# Reading a minibinder's interface with an O-methyltransferase

A methionine sits midway along a helix of our target, an O-methyltransferase from Paenibacillaceae. Beside that helix runs the exposed edge of a β-strand, where a partner can pair backbone to backbone. Our binder is a minibinder of 87 residues. Every structure and outcome here is computed, and none is measured.

Target: MKMDELPLARQVDLAFRQMHKELSMLSDGTVFLQIRNNRIGKFGIRHYDAANWTESGSVRTTGGLTESQRLAFRNMALEAIKRKTWSHGEIQFEFAVRKGLLTATVQYESNYNMAALDPSVVHV

Starting binder: NDAETAAELKAIAAEMGFDPDRASVYFEPGFTIVIRTADLGSPNTDLVAARVIPRREGESDEEYRERLKRAMRAFLEAVRAELRKHQ

Modelled complex:
Amino acid sequence: MKMDELPLARQVDLAFRQMHKELSMLSDGTVFLQIRNNRIGKFGIRHYDAANWTESGSVRTTGGLTESQRLAFRNMALEAIKRKTWSHGEIQFEFAVRKGLLTATVQYESNYNMAALDPSVVHV
Amino acid sequence: NDAETAAELKAIAAEMGFDPDRASVYFEPGFTIVIRTADLGSPNTDLVAARVIPRREGESDEEYRERLKRAMRAFLEAVRAELRKHQ
Repeated sequence: MKMDELPLARQVDLAFRQMHKELSMLSDGTVFLQIRNNRIGKFGIRHYDAANWTESGSVRTTGGLTESQRLAFRNMALEAIKRKTWSHGEIQFEFAVRKGLLTATVQYESNYNMAALDPSVVHV
Repeated sequence: NDAETAAELKAIAAEMGFDPDRASVYFEPGFTIVIRTADLGSPNTDLVAARVIPRREGESDEEYRERLKRAMRAFLEAVRAELRKHQ
């Protein structure tokens, strides 16, 4: 069963491989990793309409993340995974590339599930 | 060698007031510098920045190392500029 339960770091790598095509067309956005029981359950990319049309909208084919930048982004996510202190939650990366600099604001959120409470704790 | 280069880059981070333990250096593909800071003033929020500095064709080891050191300083100055925008 160890072969069927990939380490979280390996799951991050797989997630970034899945997203690579879309990230190659973006110079900014938000990547999220939803984590349940120390496994990635859901992941993806969010766009915010209110920001507008980045100039890269018209130069998107040349302005998105390069392969090397996508790998650097994956490394950012691997570092974030090392910092989390919870087994259920979400990590969000609000990223941008400007003048060759890739930055991300990384936010950590732990989650709790009412359905996971021990029934004995709920009784009075 | 690569370990000595990484140590020099982390020393540059320390010299410039960054925590060298939050500066990660990856050697493949290309030289990747990742720095994590918690200077944004928000709990549970980090600013993370990265720059990829690939070796150029024909570049000697010494030329690349010197360029990496210059690039590290420029990178950290760019990170400072980003940090100021969050104030």

At the start, the binder's third strand pairs with target Leu102, Ala104 and Val106. Binder Val34, Val48 and Ala50 rest on that methionine, Met76, while binder Ser24 and Tyr26 hydrogen-bond to target Glu79. All mutations are in the binder, and each mutant is made from, and compared with, the best design so far.

## Asparagine 44 to glutamate, alanine 50 to histidine, alanine 71 to phenylalanine

Q: Predict the consequence of these three mutations for target engagement.

A: Probably much weaker engagement, so we discard them. Asn44 and Ala50 paired with the backbone of target Tyr108 and Leu102, while binder Ala71 had no steady contact. The mutant cannot be placed reliably on the target. Histidine may crowd the strand pairing, but no mutation is tested alone.

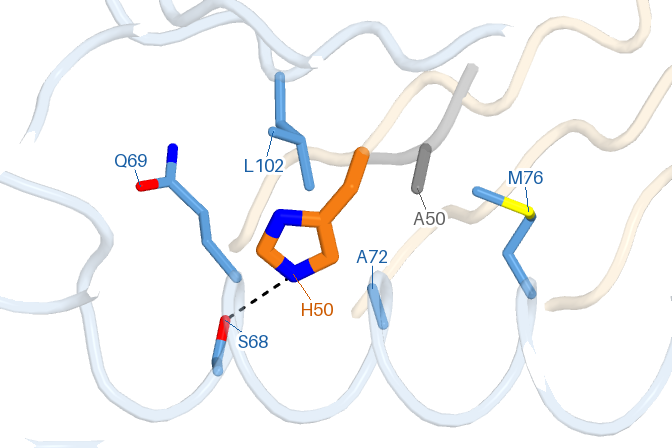
Alanine 50 to histidine, with the old side chain gray, the new one orange, and target residues including Ala72, Met76 and Leu102 blue. Dashes in these pictures mark polar contacts in a single prediction; the description keeps to bonds found in a majority of the models.

## Threonine 37 to isoleucine

Q: How would threonine 37 to isoleucine change the interaction with the target?

A: It is predicted to strengthen it, and we keep it. Neither side chain makes a steady target contact from this second-strand position. Elsewhere, binder Ala50 and Val52 settle against target Ala72 and Leu71, and Arg51 bonds to the backbone of target Gly100, though Asp46 loses its hydrogen bond to target Tyr108. The greasier residue may help indirectly, by reseating the sheet.

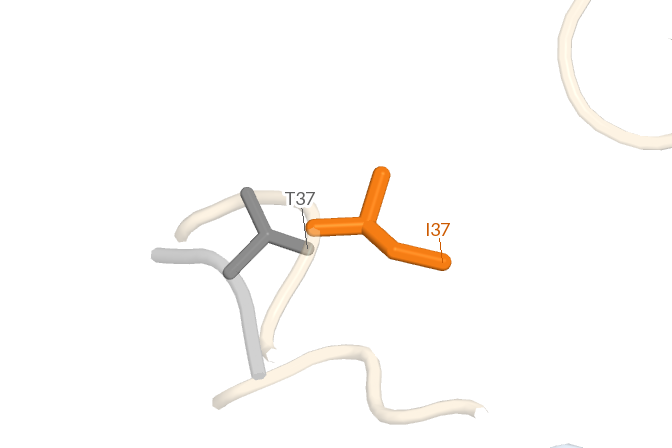
Threonine 37 to isoleucine, with no target residue near enough to draw.

## Threonine 32 to valine

Q: What's threonine 32 to valine likely to do to binding?

A: Likely diminish it greatly, so threonine stays. From the second strand, its hydroxyl hydrogen-bonds to target Asn75. Valine has nearly the same shape and lies against target Ala72 and Asn75, but cannot make that bond. The polar partner seems to matter more than added hydrophobic contact.

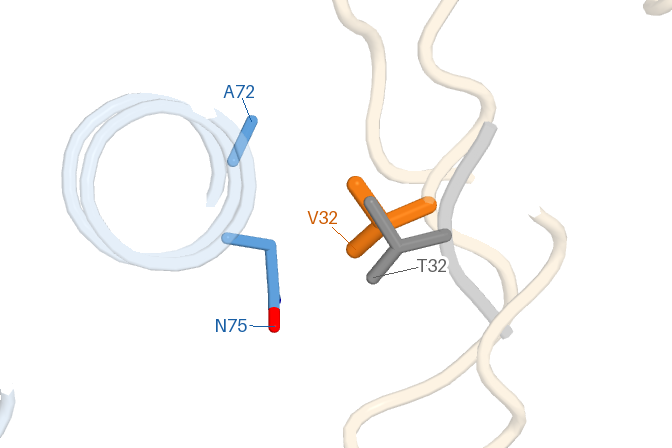
Threonine 32 to valine, beside target Ala72 and Asn75.

## Alanine 23 to valine

Q: Predict the consequence of alanine 23 to valine for target engagement.

A: Probably weaker engagement, and we set it aside. Neither residue steadily touches the target from the first strand. Yet the contact changes that accompanied Ile37 are reversed, suggesting that added bulk here shifts how the binder sits.

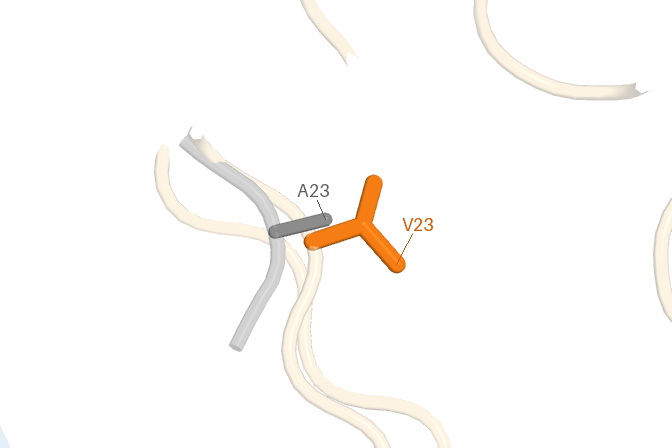
Alanine 23 to valine, with no target residue in drawing range.

## Tyrosine 26 to leucine, arginine 36 to aspartate, arginine 51 to asparagine

Q: How would these three mutations change the interaction with the target?

A: It is expected to weaken sharply, so none is kept. Asp36 turns a like-charge encounter with target Arg83 into a salt bridge, but binder Asp46 loses its own bridge to that arginine. Leu26 meets target Asn75 and Glu79 without tyrosine's hydrogen bond, and Asn51 loses the bond to target Gly100. The new charge pair may not repay these losses.

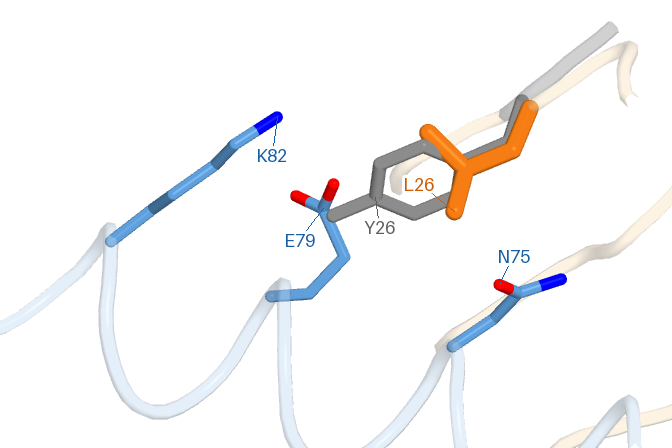
Tyrosine 26 to leucine, near target Asn75, Glu79 and Lys82.

## Alanine 49 to asparagine

Q: What's alanine 49 to asparagine likely to do to binding?

A: Likely diminish it severely, so alanine stays. On the pairing strand, alanine only grazes target Met76 and Leu101 through Thr103. Asparagine gains a hydrogen bond to target Thr103, while binder Arg51 loses its bond to target Gly100. An amide may be costly to bury among these largely nonpolar neighbors.

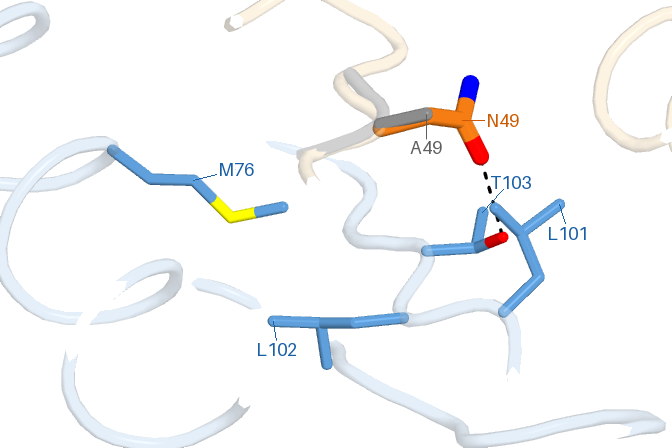
Alanine 49 to asparagine, near target Met76, Leu101, Leu102 and Thr103.

## Alanine 38 to threonine, alanine 78 to aspartate

Q: Predict the consequence of alanine 38 to threonine with alanine 78 to aspartate for target engagement.

A: Probably stronger engagement, and both are carried forward. Position 38 has no steady contact either way, and position 78, on the second helix, still just brushes target Leu101. Binder Glu28, Asn44 and Asp46 gain hydrogen bonds to target Asn75, Lys84 and Tyr108, while Ser24 and Tyr26 lose theirs to target Glu79. The mutated residues' own contacts do not explain the gain.

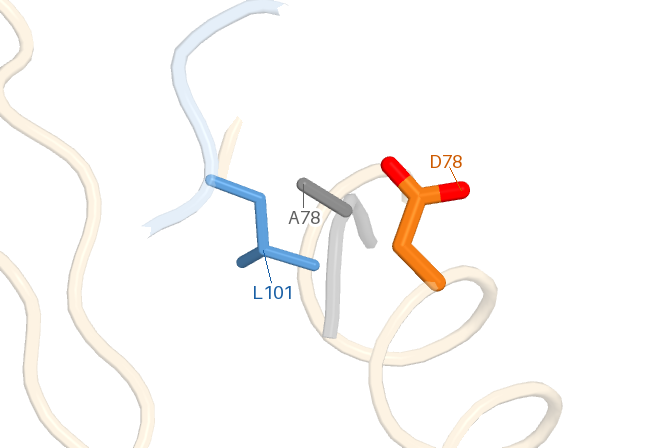
Alanine 78 to aspartate, beside target Leu101.

## Arginine 36 to lysine, alanine 49 to leucine, phenylalanine 75 to methionine

Q: How would these three mutations change the interaction with the target?

A: It likely wouldn't change it, and we keep none. Lys36 leaves target Arg83 and skims target Tyr108. Leu49 leans on target Leu101, as does binder Met75, like the phenylalanine before it. Position 49 can apparently take a larger residue in this company, so asparagine's problem may have been polarity.

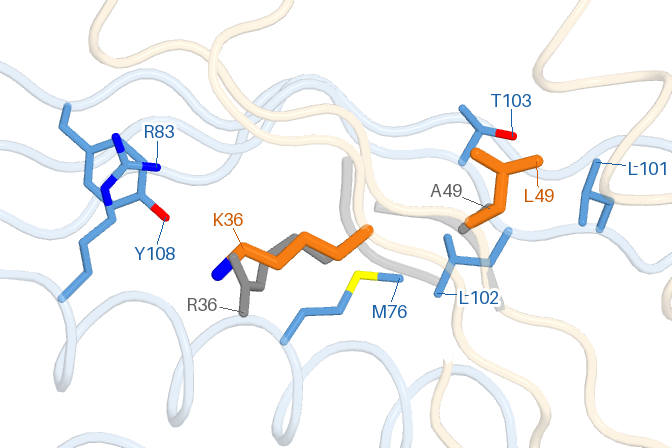
Alanine 49 to leucine and arginine 36 to lysine, with target residues including Arg83, Leu101 and Tyr108.

## Leucine 47 to isoleucine

Q: What's leucine 47 to isoleucine likely to do to binding?

A: Likely diminish it greatly, so leucine stays. Both make only glancing contact near target Ala104 and Thr105, and binder Glu28 loses its bond to target Asn75. That hardly explains so large a drop. Perhaps branching next to the backbone disturbs the pairing strand's fit.

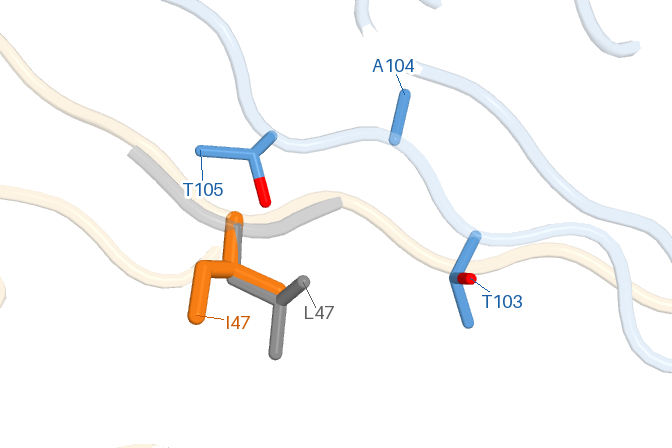
Leucine 47 to isoleucine, opposite target Thr103, Ala104 and Thr105.

## Asparagine 1 to glycine, alanine 14 to arginine, valine 34 to leucine

Q: Predict the consequence of these three mutations for target engagement.

A: Probably weaker engagement, so all are dropped. Positions 1 and 14 have no steady contact before or after. Val34 has none in the best design so far, whereas Leu34 reaches target Met76 and Glu79. Binder Ser24 and Tyr26 regain their bonds to target Glu79, and Glu28 loses its bond to target Asn75. The contacts leave the decline unexplained.

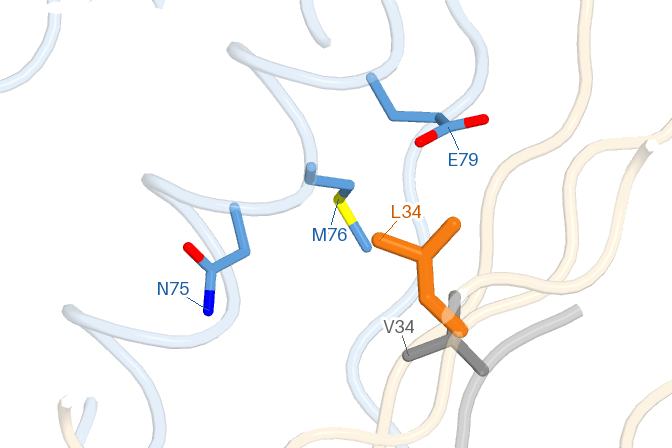
Valine 34 to leucine, near target Asn75, Met76 and Glu79.

## Alanine 50 to lysine, arginine 51 to glutamine

Q: How would alanine 50 to lysine with arginine 51 to glutamine change the interaction with the target?

A: It likely wouldn't change it, and neither is adopted. Lys50 preserves the pairing with target Leu102, lies along target Ala72 and Met76, and bonds to Ala72's backbone. Gln51 gives up arginine's packing against target Leu101. Gain and loss may cancel.

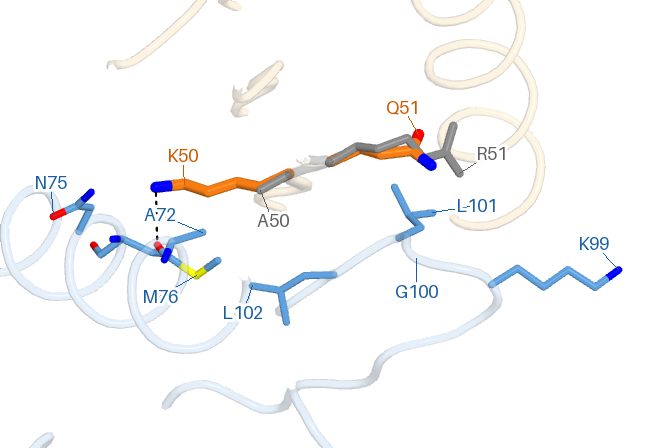
Alanine 50 to lysine and arginine 51 to glutamine, near target Ala72, Met76, Leu101 and Leu102.

## Alanine 50 to tryptophan

Q: What's alanine 50 to tryptophan likely to do to binding?

A: Likely diminish it sharply, so alanine stays. Tryptophan keeps the backbone pairing and presses against target Ala72, Phe73, Met76, Leu102 and Ala104. Binder Glu28 and Asn44 lose hydrogen bonds, but they also did so in the tolerated lysine mutant. A rigid ring may overfill a space that a flexible chain can negotiate.

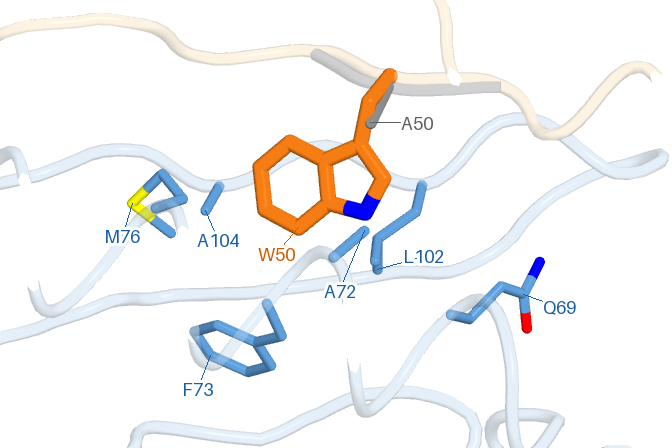
Alanine 50 to tryptophan, among target Ala72, Phe73, Met76, Leu102 and Ala104.

## Lysine 85 to arginine

Q: Predict the consequence of lysine 85 to arginine for target engagement.

A: Probably no change in engagement, and lysine stays. Near the end of the binder's second helix, lysine has no steady contact, while arginine approaches target Arg98. Like charges at this edge seem to cost little, perhaps because water screens them.

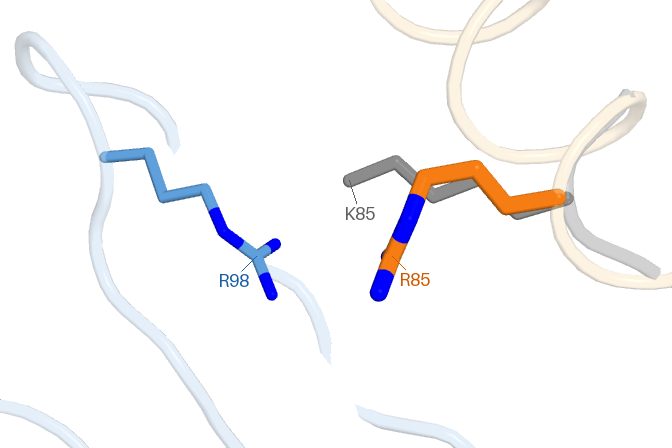
Lysine 85 to arginine, near target Arg98.

## Aspartate 21 to glutamate

Q: How would aspartate 21 to glutamate change the interaction with the target?

A: It likely wouldn't change it, so we keep aspartate. This loop position retains its charge, and neither side chain finds a steady partner on the target.

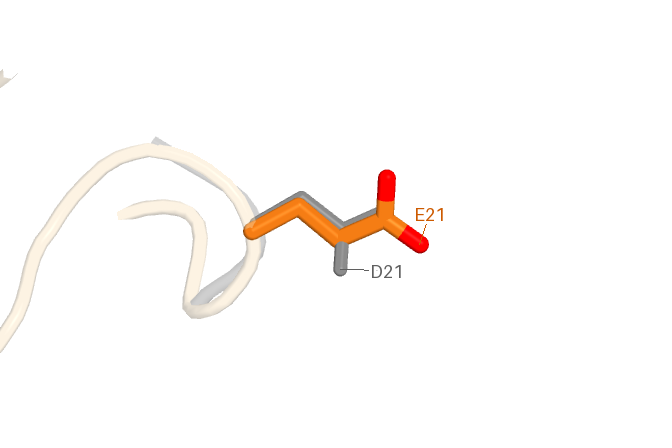
Aspartate 21 to glutamate, with no target residue close enough to show.

## Arginine 36 to tyrosine, aspartate 39 to glutamate, threonine 45 to arginine

Q: What are these three mutations likely to do to binding?

A: Likely enhance it, and all are carried forward. Tyr36 and Glu39 make no steady contact, but the positive charge beside target Arg83 is gone. Arg45 lies against target Gln107, which threonine only brushed. Binder Asp21's backbone now bonds to target Arg83 and Ser24 to target Glu79, while Glu28 and Asn44 lose bonds. Charge relief and new packing may both help, but we cannot divide the credit.

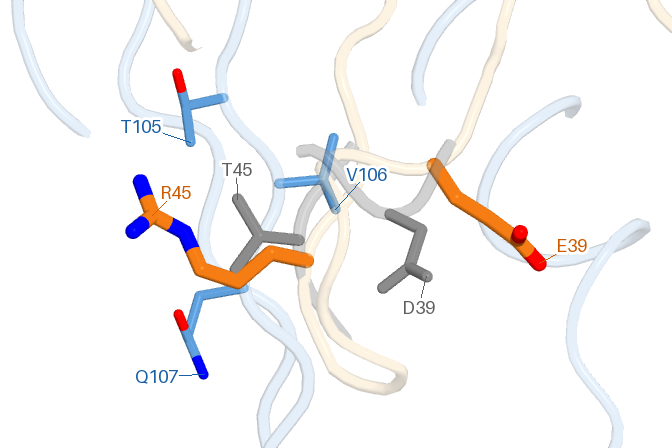
Threonine 45 to arginine and aspartate 39 to glutamate, with target Thr105, Val106 and Gln107.

## Serine 24 to threonine, leucine 47 to valine, alanine 50 to isoleucine

Q: Predict the consequence of these three mutations for target engagement.

A: Probably much weaker engagement, so we reject them. Thr24 loses serine's hydrogen bond to target Glu79, Val47 remains marginal to the interface, and Ile50 adds packing against target Leu102. Binder Ile35 and Ile37 lose their hold on target Glu79 and Ala80. Extra bulk may push the sheet off the helix, and position 47 again branches near the backbone, but neither cause is isolated.

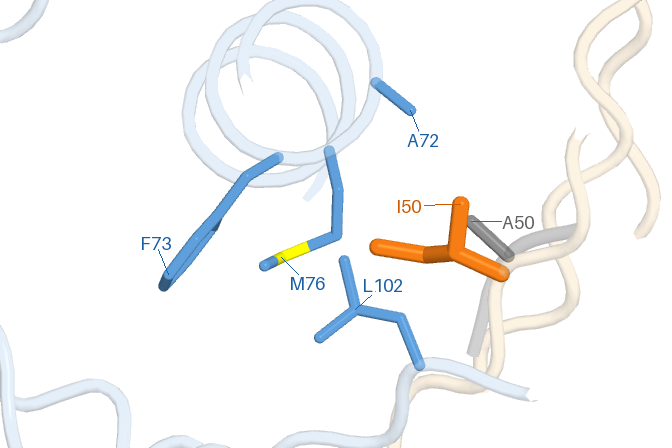
Alanine 50 to isoleucine, among target Ala72, Phe73, Met76 and Leu102.

## Phenylalanine 31 to leucine, aspartate 46 to asparagine, valine 48 to alanine

Q: How would these three mutations change the interaction with the target?

A: It likely wouldn't change it, and none is adopted. Leu31 loses the ring's packing on target Ser68 and Leu71. Asn46 gives up a salt bridge to target Lys84 and a hydrogen bond to target Tyr108. Ala48 keeps target Met76 but loses side-chain contact with target Ala104 and Val106. Both positions 46 and 48 retain their backbone pairing, which may explain the tolerance.

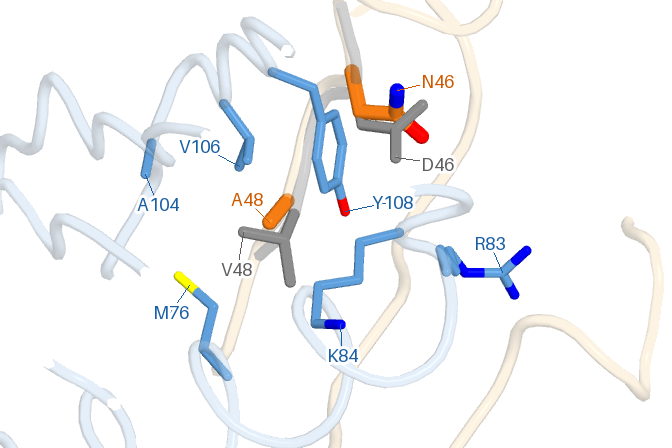
Valine 48 to alanine and aspartate 46 to asparagine, with target residues including Met76, Lys84, Val106 and Tyr108.

## What this target wants

The best design overall carries Tyr36, Ile37, Thr38, Glu39, Arg45 and Asp78. It has a confidently modelled interface and is predicted to bind far better than the start.

Final binder: NDAETAAELKAIAAEMGFDPDRASVYFEPGFTIVIYITELGSPNRDLVAARVIPRREGESDEEYRERLKRAMRAFLEDVRAELRKHQ

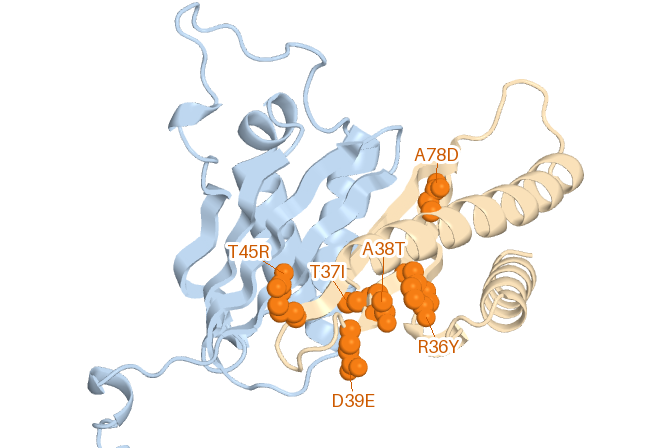
The final complex, with the target pale blue, the binder pale orange, and side chains changed from the start as orange spheres.

The predictions favor a continuous strand, with binder positions 44, 46, 48 and 50 pairing with the backbone of target Tyr108, Val106, Ala104 and Leu102. Compact Val48 and Ala50 cover target Met76. Nonpolar Phe31, Ile33, Ile35 and Ile37 follow the target helix from Ser68 to Arg83, while binder Phe75 and Arg51 cover target Leu101.

Around that core, the favored design offers the hydroxyls of Ser24 and Tyr26 to target Glu79, Asp46 to target Lys84, and long Arg45 to target Gln107, though the side-chain bonds from positions 24, 26 and 46 were each lost in some mutant without a net predicted cost. The predictions also favor keeping threonine at 32, leucine at 47, alanine at 23 and a nonpolar residue at 49. They argue against rigid bulk at 50, and against adding a contact without asking what it displaces.